# Minibinder mutations against small ribosomal subunit protein bS16c

The target was the eukaryotic small ribosomal subunit protein bS16c.

Target sequence: MIKLRLKKYGRKGQPCYRIVAMDSRTKRDGRSLEELGFYNPMTDETHLKIKPIITWLKQGAQPSETVTNIFTKAKIFDQL

Starting binder: HDDDEEVFSKIVLIIIILMLRLGLSKKQAKKFRKRAEKLSKKKRKKIVKFAKKKMKKYIKQGRVFALIIEILAIMEEDD

In silico complex, binder last:
Amino acid sequence: MIKLRLKKYGRKGQPCYRIVAMDSRTKRDGRSLEELGFYNPMTDETHLKIKPIITWLKQGAQPSETVTNIFTKAKIFDQL
Amino acid sequence: HDDDEEVFSKIVLIIIILMLRLGLSKKQAKKFRKRAEKLSKKKRKKIVKFAKKKMKKYIKQGRVFALIIEILAIMEEDD
């Protein structure tokens, strides 16, 4: 099963998140299949690679609840 | 101990209210509440520690969505 989830990057106290596609059997520090964007909570910046995201979703990839909230705010599900 | 549990319950309520005010769905707020009810003691303490340190700052700066995302990310961490 493929999941869309956040991976945490950045220094202690200054988190930044990558949005990635991963196999659900892979541990969190394992290899991701594709980087789909980022979210920076320090700046509230969101960058999403819309076309790959839609492709993964149509193939049945499951976004985590955190990613679901980011996609809902960005109206990603409206483009399916 | 018991103080952390009471503080955690207040944080959960605040986050639910903020999710609804930001226009995130009632379904997402309900899922958040259900996950929070089943959360491990270690993650509850981590959320309490984060909130005591940063929640007022995020709200004062208007970064409500960032606050919600960081708390959800803690809940989704692998142990």

All structures and outcomes described here were predicted by computation, and none was measured in an experiment.

## Round 1: S9A, Q28N and R63K

Binder Q28, in helix 2, lay against target T68 and T72 and hydrogen-bonded to N69 and T72. Loop residue R63 touched target M42 and bonded to the P41 backbone, while S9 in helix 1 had no lasting contact.

The variant scored above the starting design and became the parent sequence. The shorter N28 kept the hydrogen bonds and settled against target N69, and K63 bonded to the target M42 backbone. Binder L24 gained contact with target K73, while binder K54 lost its bond to target G13. No single mutation could be credited.

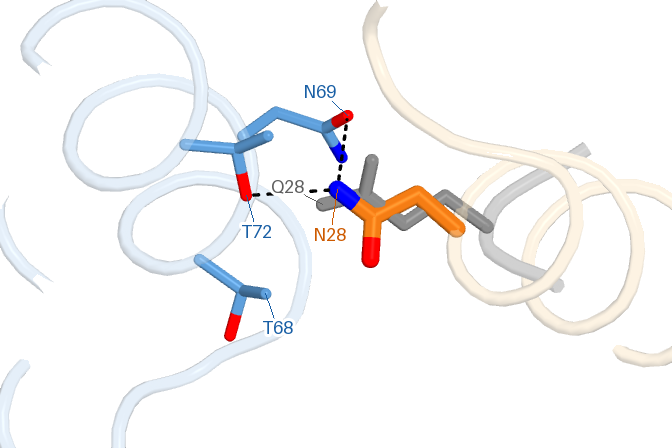
Q28N beside target T68, N69 and T72, with the old side chain gray, the new one orange and target residues blue. Throughout, dashed lines are the polar contacts of just the one model drawn; some don't hold up in repeat predictions, and the text doesn't count them.

## Round 2: E70M and L72D

In binder helix 4, E70 rested on target P41, and L72 covered target E65, T66 and N69.

The modelled interaction got much weaker. M70 still touched P41 and D72 bonded to N69, but binder N28 and F32 lost hydrogen bonds. Placing a carboxylate where leucine had been sheltered was probably costly, though M70 may have contributed.

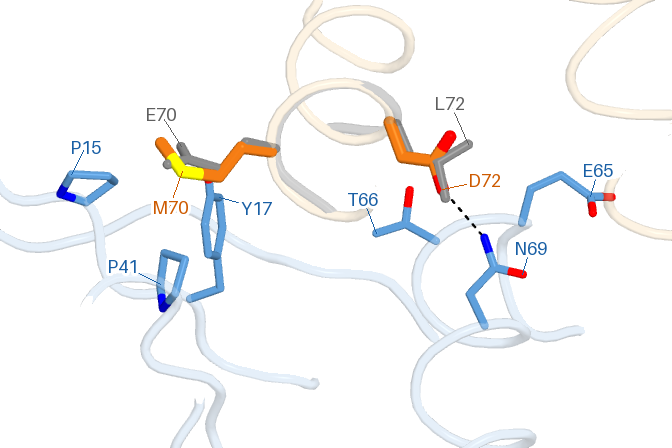
L72D and E70M with target P41, E65, T66 and N69.

## Round 3: K31S

Binder K31, in helix 2, only grazed target E65.

The prediction was essentially unchanged, and the parent sequence stayed. Serine made equally marginal contact, suggesting that the lysine's charge had added little.

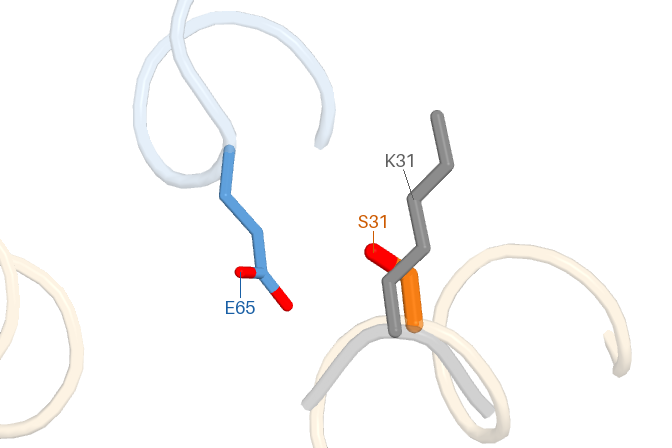
K31S near target E65.

## Round 4: F65Y

Binder F65, in helix 4, sat among target Y39, N69, I70 and K73.

Tyrosine came out far behind in the prediction, and the binder could not be placed reliably. Since the only addition was a hydroxyl, the site probably lacked room or a bonding partner for a polar group at the ring's tip.

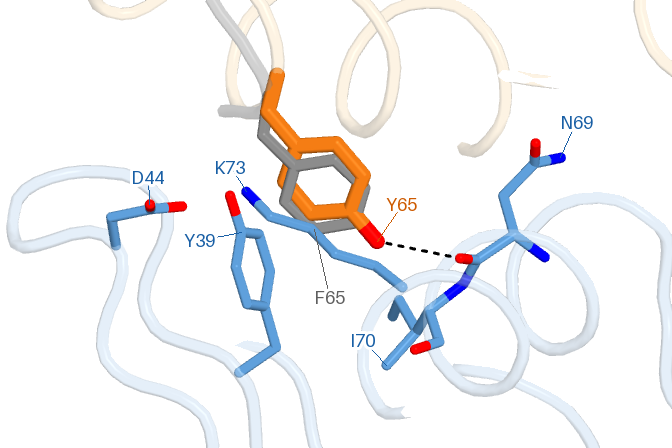
F65Y among target Y39, D44, N69, I70 and K73.

## Round 5: E76D

Late in helix 4, binder E76 hydrogen-bonded to target S64 and T66 and to the backbone of E65 and T66, close to E65's negative charge.

The mutation was predicted to strengthen binding and was kept. D76 retained the bonds to T66 and remained near E65, while the backbone of binder L72 and A73 gained bonds to T66. The shorter side chain may have let the helix sit closer.

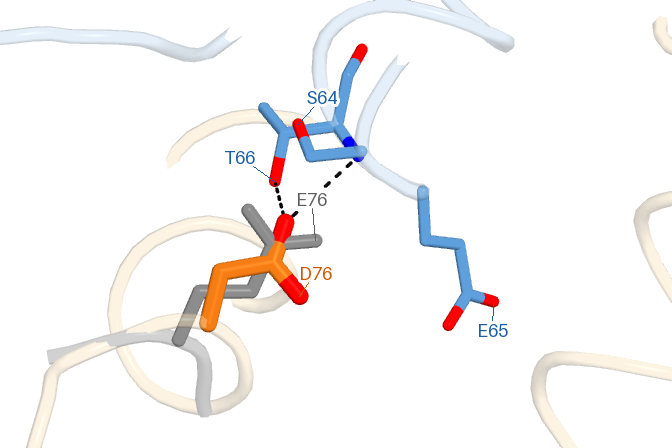
E76D beside target S64, E65 and T66.

## Round 6: A66W, E70L and L72H

In helix 4, binder A66 and E70 both touched target P41, with the A66 backbone bonded to target Y39 and E70 now bonded to target Y17. L72 lay across target E65, T66 and N69.

This combination scored far below the parent sequence. No dependable arrangement emerged, so contacts could not explain the loss. Crowding by tryptophan in an alanine's space was one possibility.

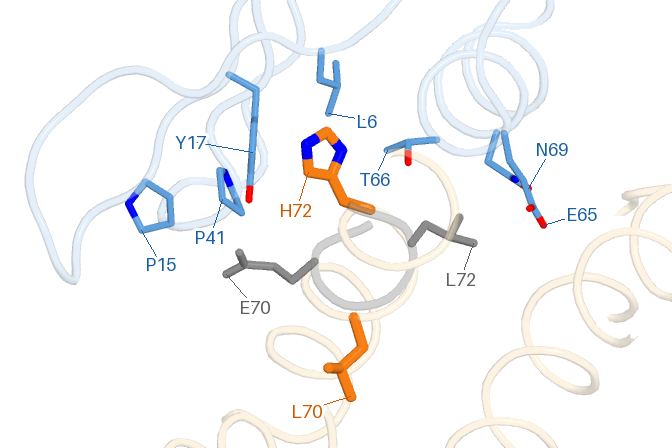
L72H and E70L, overlaid on the parent's pose, with target Y17, P41, T66 and N69.

## Round 7: S25T

Binder S25, in the loop between helices 1 and 2, had no persistent contact with the target.

Threonine came out ahead in the prediction and entered the parent sequence. It merely brushed target T72, but binder D76 gained bonds to target S64 and the E65 backbone. The branched side chain may have steadied the loop, although its own contacts did not explain the gain.

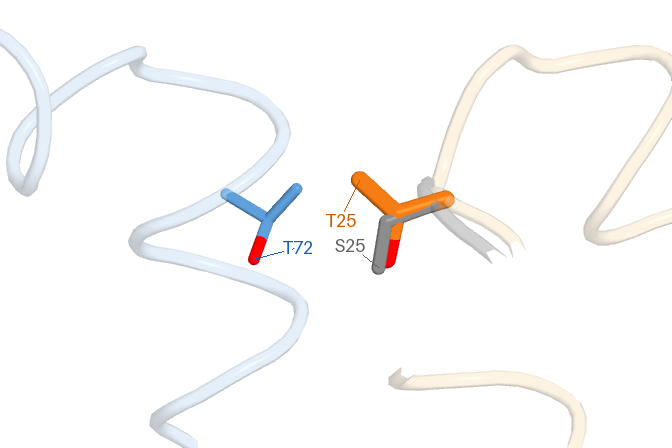
S25T near target T72.

## Round 8: N28Q and D78P

Binder N28 bonded to target N69 and T72, and D78, in the C-terminal tail, formed a salt bridge with target R5.

The pair was predicted to weaken binding greatly and left the binder's position uncertain. Proline could not supply the charge that paired with R5, a plausible cause. Glutamine had been accommodated in the starting design, but its effect here was not separable.

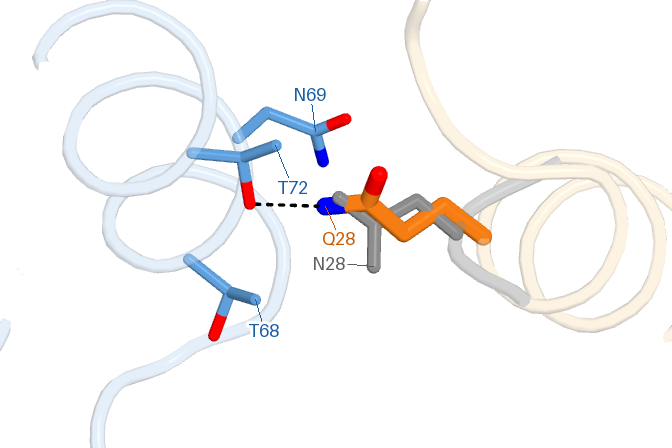
N28Q with target T68, N69 and T72.

## Round 9: E70P

Binder E70 lay within helix 4, touching target P41 and bonding to target Y17.

With proline, the modelled interaction became far weaker, and no trustworthy complex was obtained. Proline lacks the backbone hydrogen that a helix needs, so it probably distorted the main binding helix as well as removing the partner for Y17.

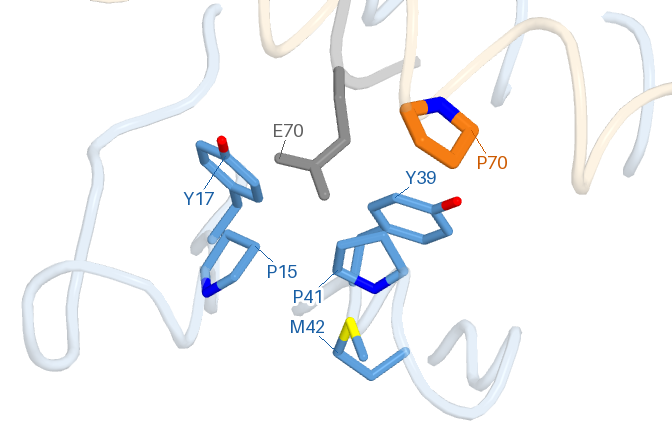
E70P with target P15, Y17, Y39, P41 and M42.

## Round 10: Y58L, E70F and L72T

Binder Y58, in helix 3, skimmed target M42. E70 met target Y17 and P41, and L72 spanned target E65, T66 and N69.

The variant fell far behind in the prediction. L58 made no stable contact. F70 lay against target P15, Y17 and P41 without the hydrogen bond, and binder T72 engaged only target T66. The binder's A66 backbone also lost its bond to target Y39. The added aromatic contact apparently could not offset these losses.

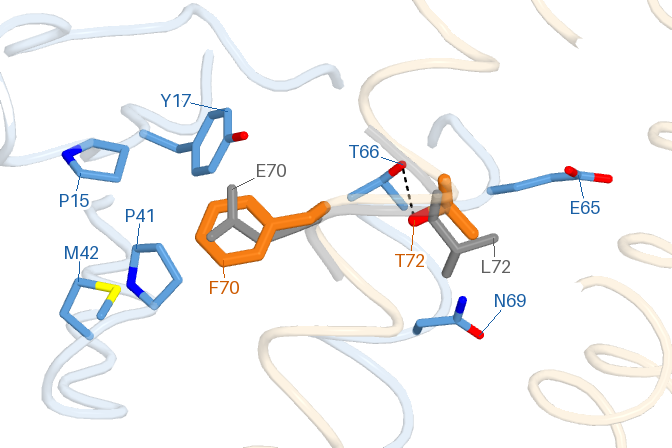
L72T and E70F with target P15, Y17, P41, E65, T66 and N69.

## Round 11: R21L, N28Q and A66S

Binder R21, in helix 1, had no regular target partner. N28 bonded to target N69 and T72, while A66 touched target P41 and bonded through its backbone to Y39.

The result scored far below the parent sequence, with no reliable placement. Serine may have suited the nonpolar P41 ring poorly. N28Q had again accompanied a large loss, but again in company, leaving the cause unresolved.

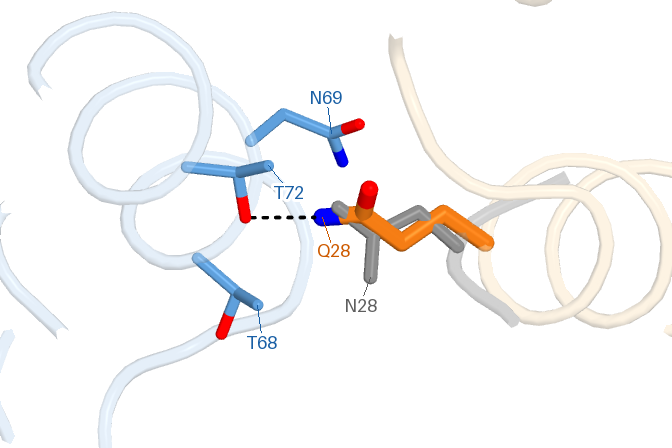
N28Q beside target T68, N69 and T72.

## Round 12: H1S and L22E

Neither binder H1, at the N-terminus, nor L22, in helix 1, contacted the target consistently.

The modelled interaction got stronger, and both mutations were carried forward. E22 formed a salt bridge and a backbone hydrogen bond with target K73, while S1 remained uninvolved. The new charge pair was the likelier explanation, though it was not tested alone.

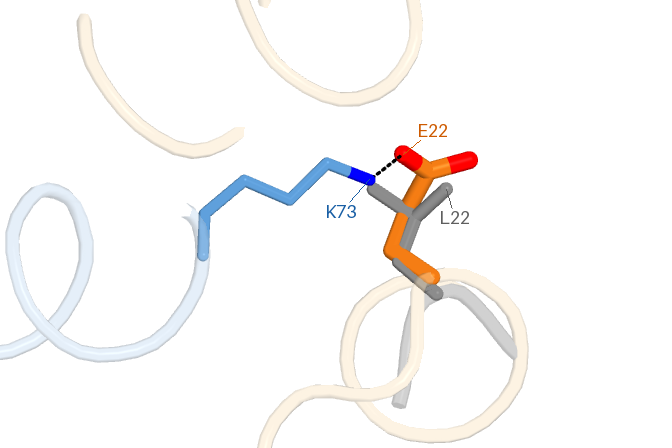
L22E beside target K73.

## Round 13: E22R, F65V and A73Y

Binder E22 paired with target K73, and F65 nestled among target Y39, N69, I70 and K73. A73, in helix 4, touched target Y17 and bonded through its backbone to T66.

These mutations were predicted to weaken binding sharply, and the complex could not be modelled with confidence. Each offered a possible reason: arginine could repel K73, valine could underfill the phenylalanine's site, and tyrosine could crowd Y17.

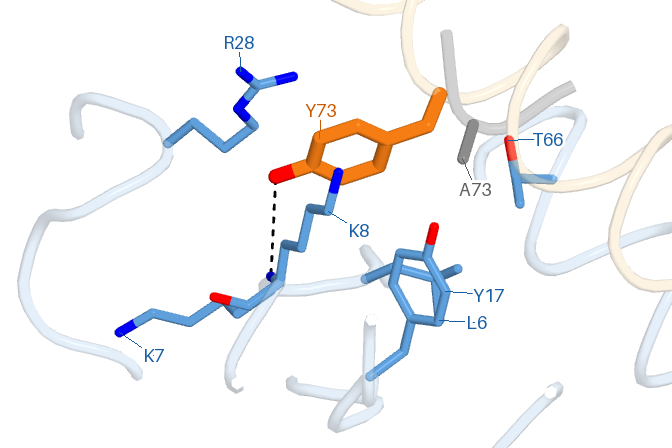
A73Y among target L6, K7, K8, Y17, R28 and T66.

## Round 14: R35Y and F65W

Binder R35, in helix 2, formed a salt bridge with target E65, and F65 contacted target Y39, N69, I70 and K73.

The variant scored below the parent sequence. W65 kept the same neighbours, while Y35 touched target E65 without a charge pair. Binder E22 and N28 lost hydrogen bonds to target K73 and N69, respectively. The site evidently could hold a larger ring, but that ring may have disturbed nearby bonds, and the missing salt bridge may also have mattered.

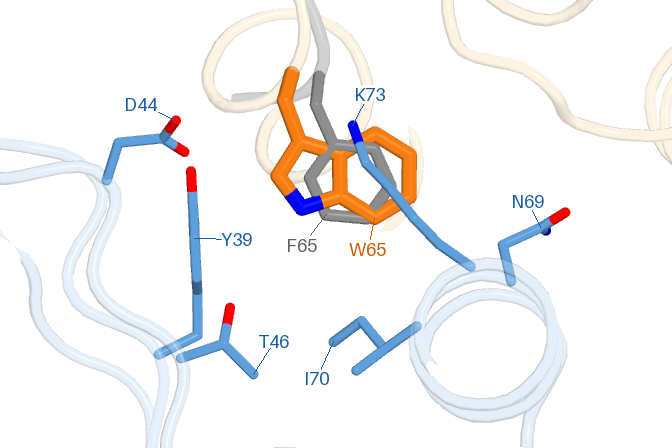
F65W among target Y39, N69, I70 and K73.

## Round 15: L24F, E70W and L72R

Binder loop residue L24 leaned on target N69, T72 and K73. E70 met target Y17 and P41, and L72 covered target E65, T66 and N69.

In the prediction, this design finished far behind. The binder shifted, leaving F24 with only glancing contacts. W70 lay on target P15, P41 and M42, and R72 bonded to target T66 without leucine's packing. Binder E22 and N28 also lost bonds. The combined bulk probably prevented the original fit.

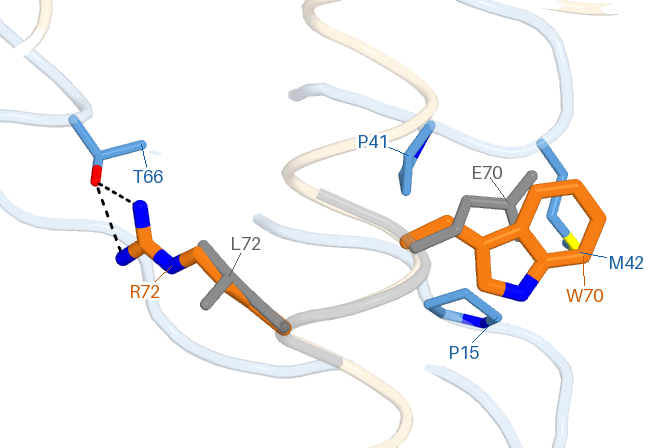
E70W and L72R with target P15, P41, M42 and T66, the parent binder overlaid on the new pose.

## Round 16: E22K, F32W and E70R

Binder E22 paired with target K73, the backbone of F32 in helix 2 bonded to target E65, and E70 engaged target Y17 and P41.

The modelled interaction got weaker. K22 lost contact with K73, as expected of like charges, while W32 preserved the backbone bond. R70 lay along target P15, Y17 and P41 without bonding to Y17, and binder M75 gained contact with E65. The lost polar interactions plausibly outweighed the new packing.

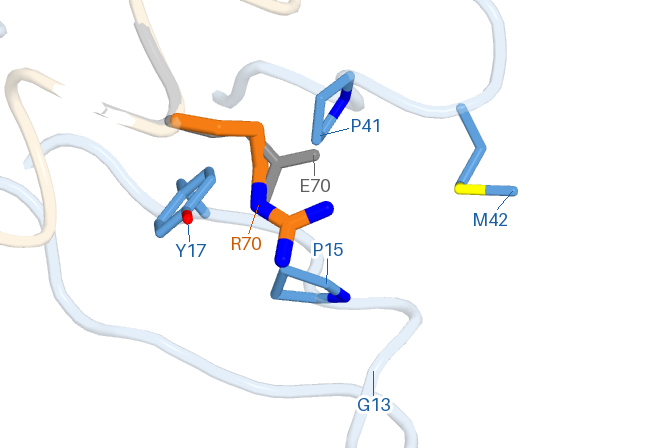
E70R with target G13, P15, Y17, P41 and M42.

## The final design and what the predictions favored

The best design came from round 12 and scored far above the start, with a confidently predicted interface. It carried H1S, S9A, L22E, S25T, Q28N, R63K and E76D.

Final binder: SDDDEEVFAKIVLIIIILMLREGLTKKNAKKFRKRAEKLSKKKRKKIVKFAKKKMKKYIKQGKVFALIIEILAIMDEDD

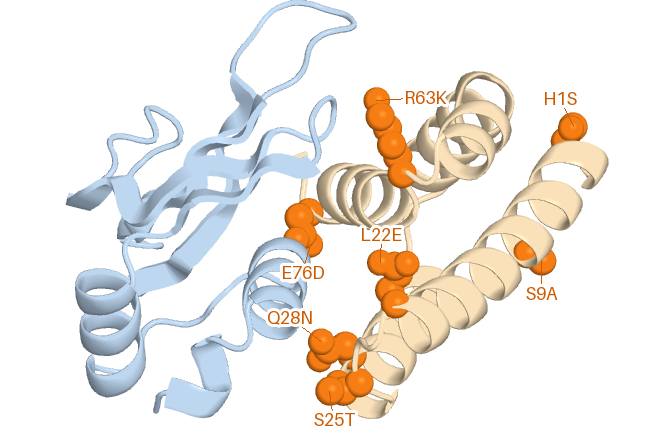
The final complex, with the target pale blue, the binder pale orange and side chains that differ from the start as orange spheres.

Binder helix 4 carried most of the interface. The predictions favored phenylalanine at 65 and aliphatic residues at 69 and 72 against the target surface formed by Y39, T66, N69 and I70, although I69 was never varied. Small alanines at 66 and 73 fitted against target P41 and Y17, and glutamate at 70 bonded to Y17. Single mutations supported aspartate over glutamate at binder 76 and threonine over serine at 25.

Around this core, the favored design paired binder E22, R35 and D78 with target K73, E65 and R5, respectively, and placed L24 and the short amide of N28 against target N69 and T72. The clearest things to avoid in the binder were tyrosine at 65 and proline at 70. Less certainly, because the mutations came in groups, the predictions disfavored bulk at 66 or 73, polar residues at 72, other replacements for E70 and removal of the surrounding charge pairs.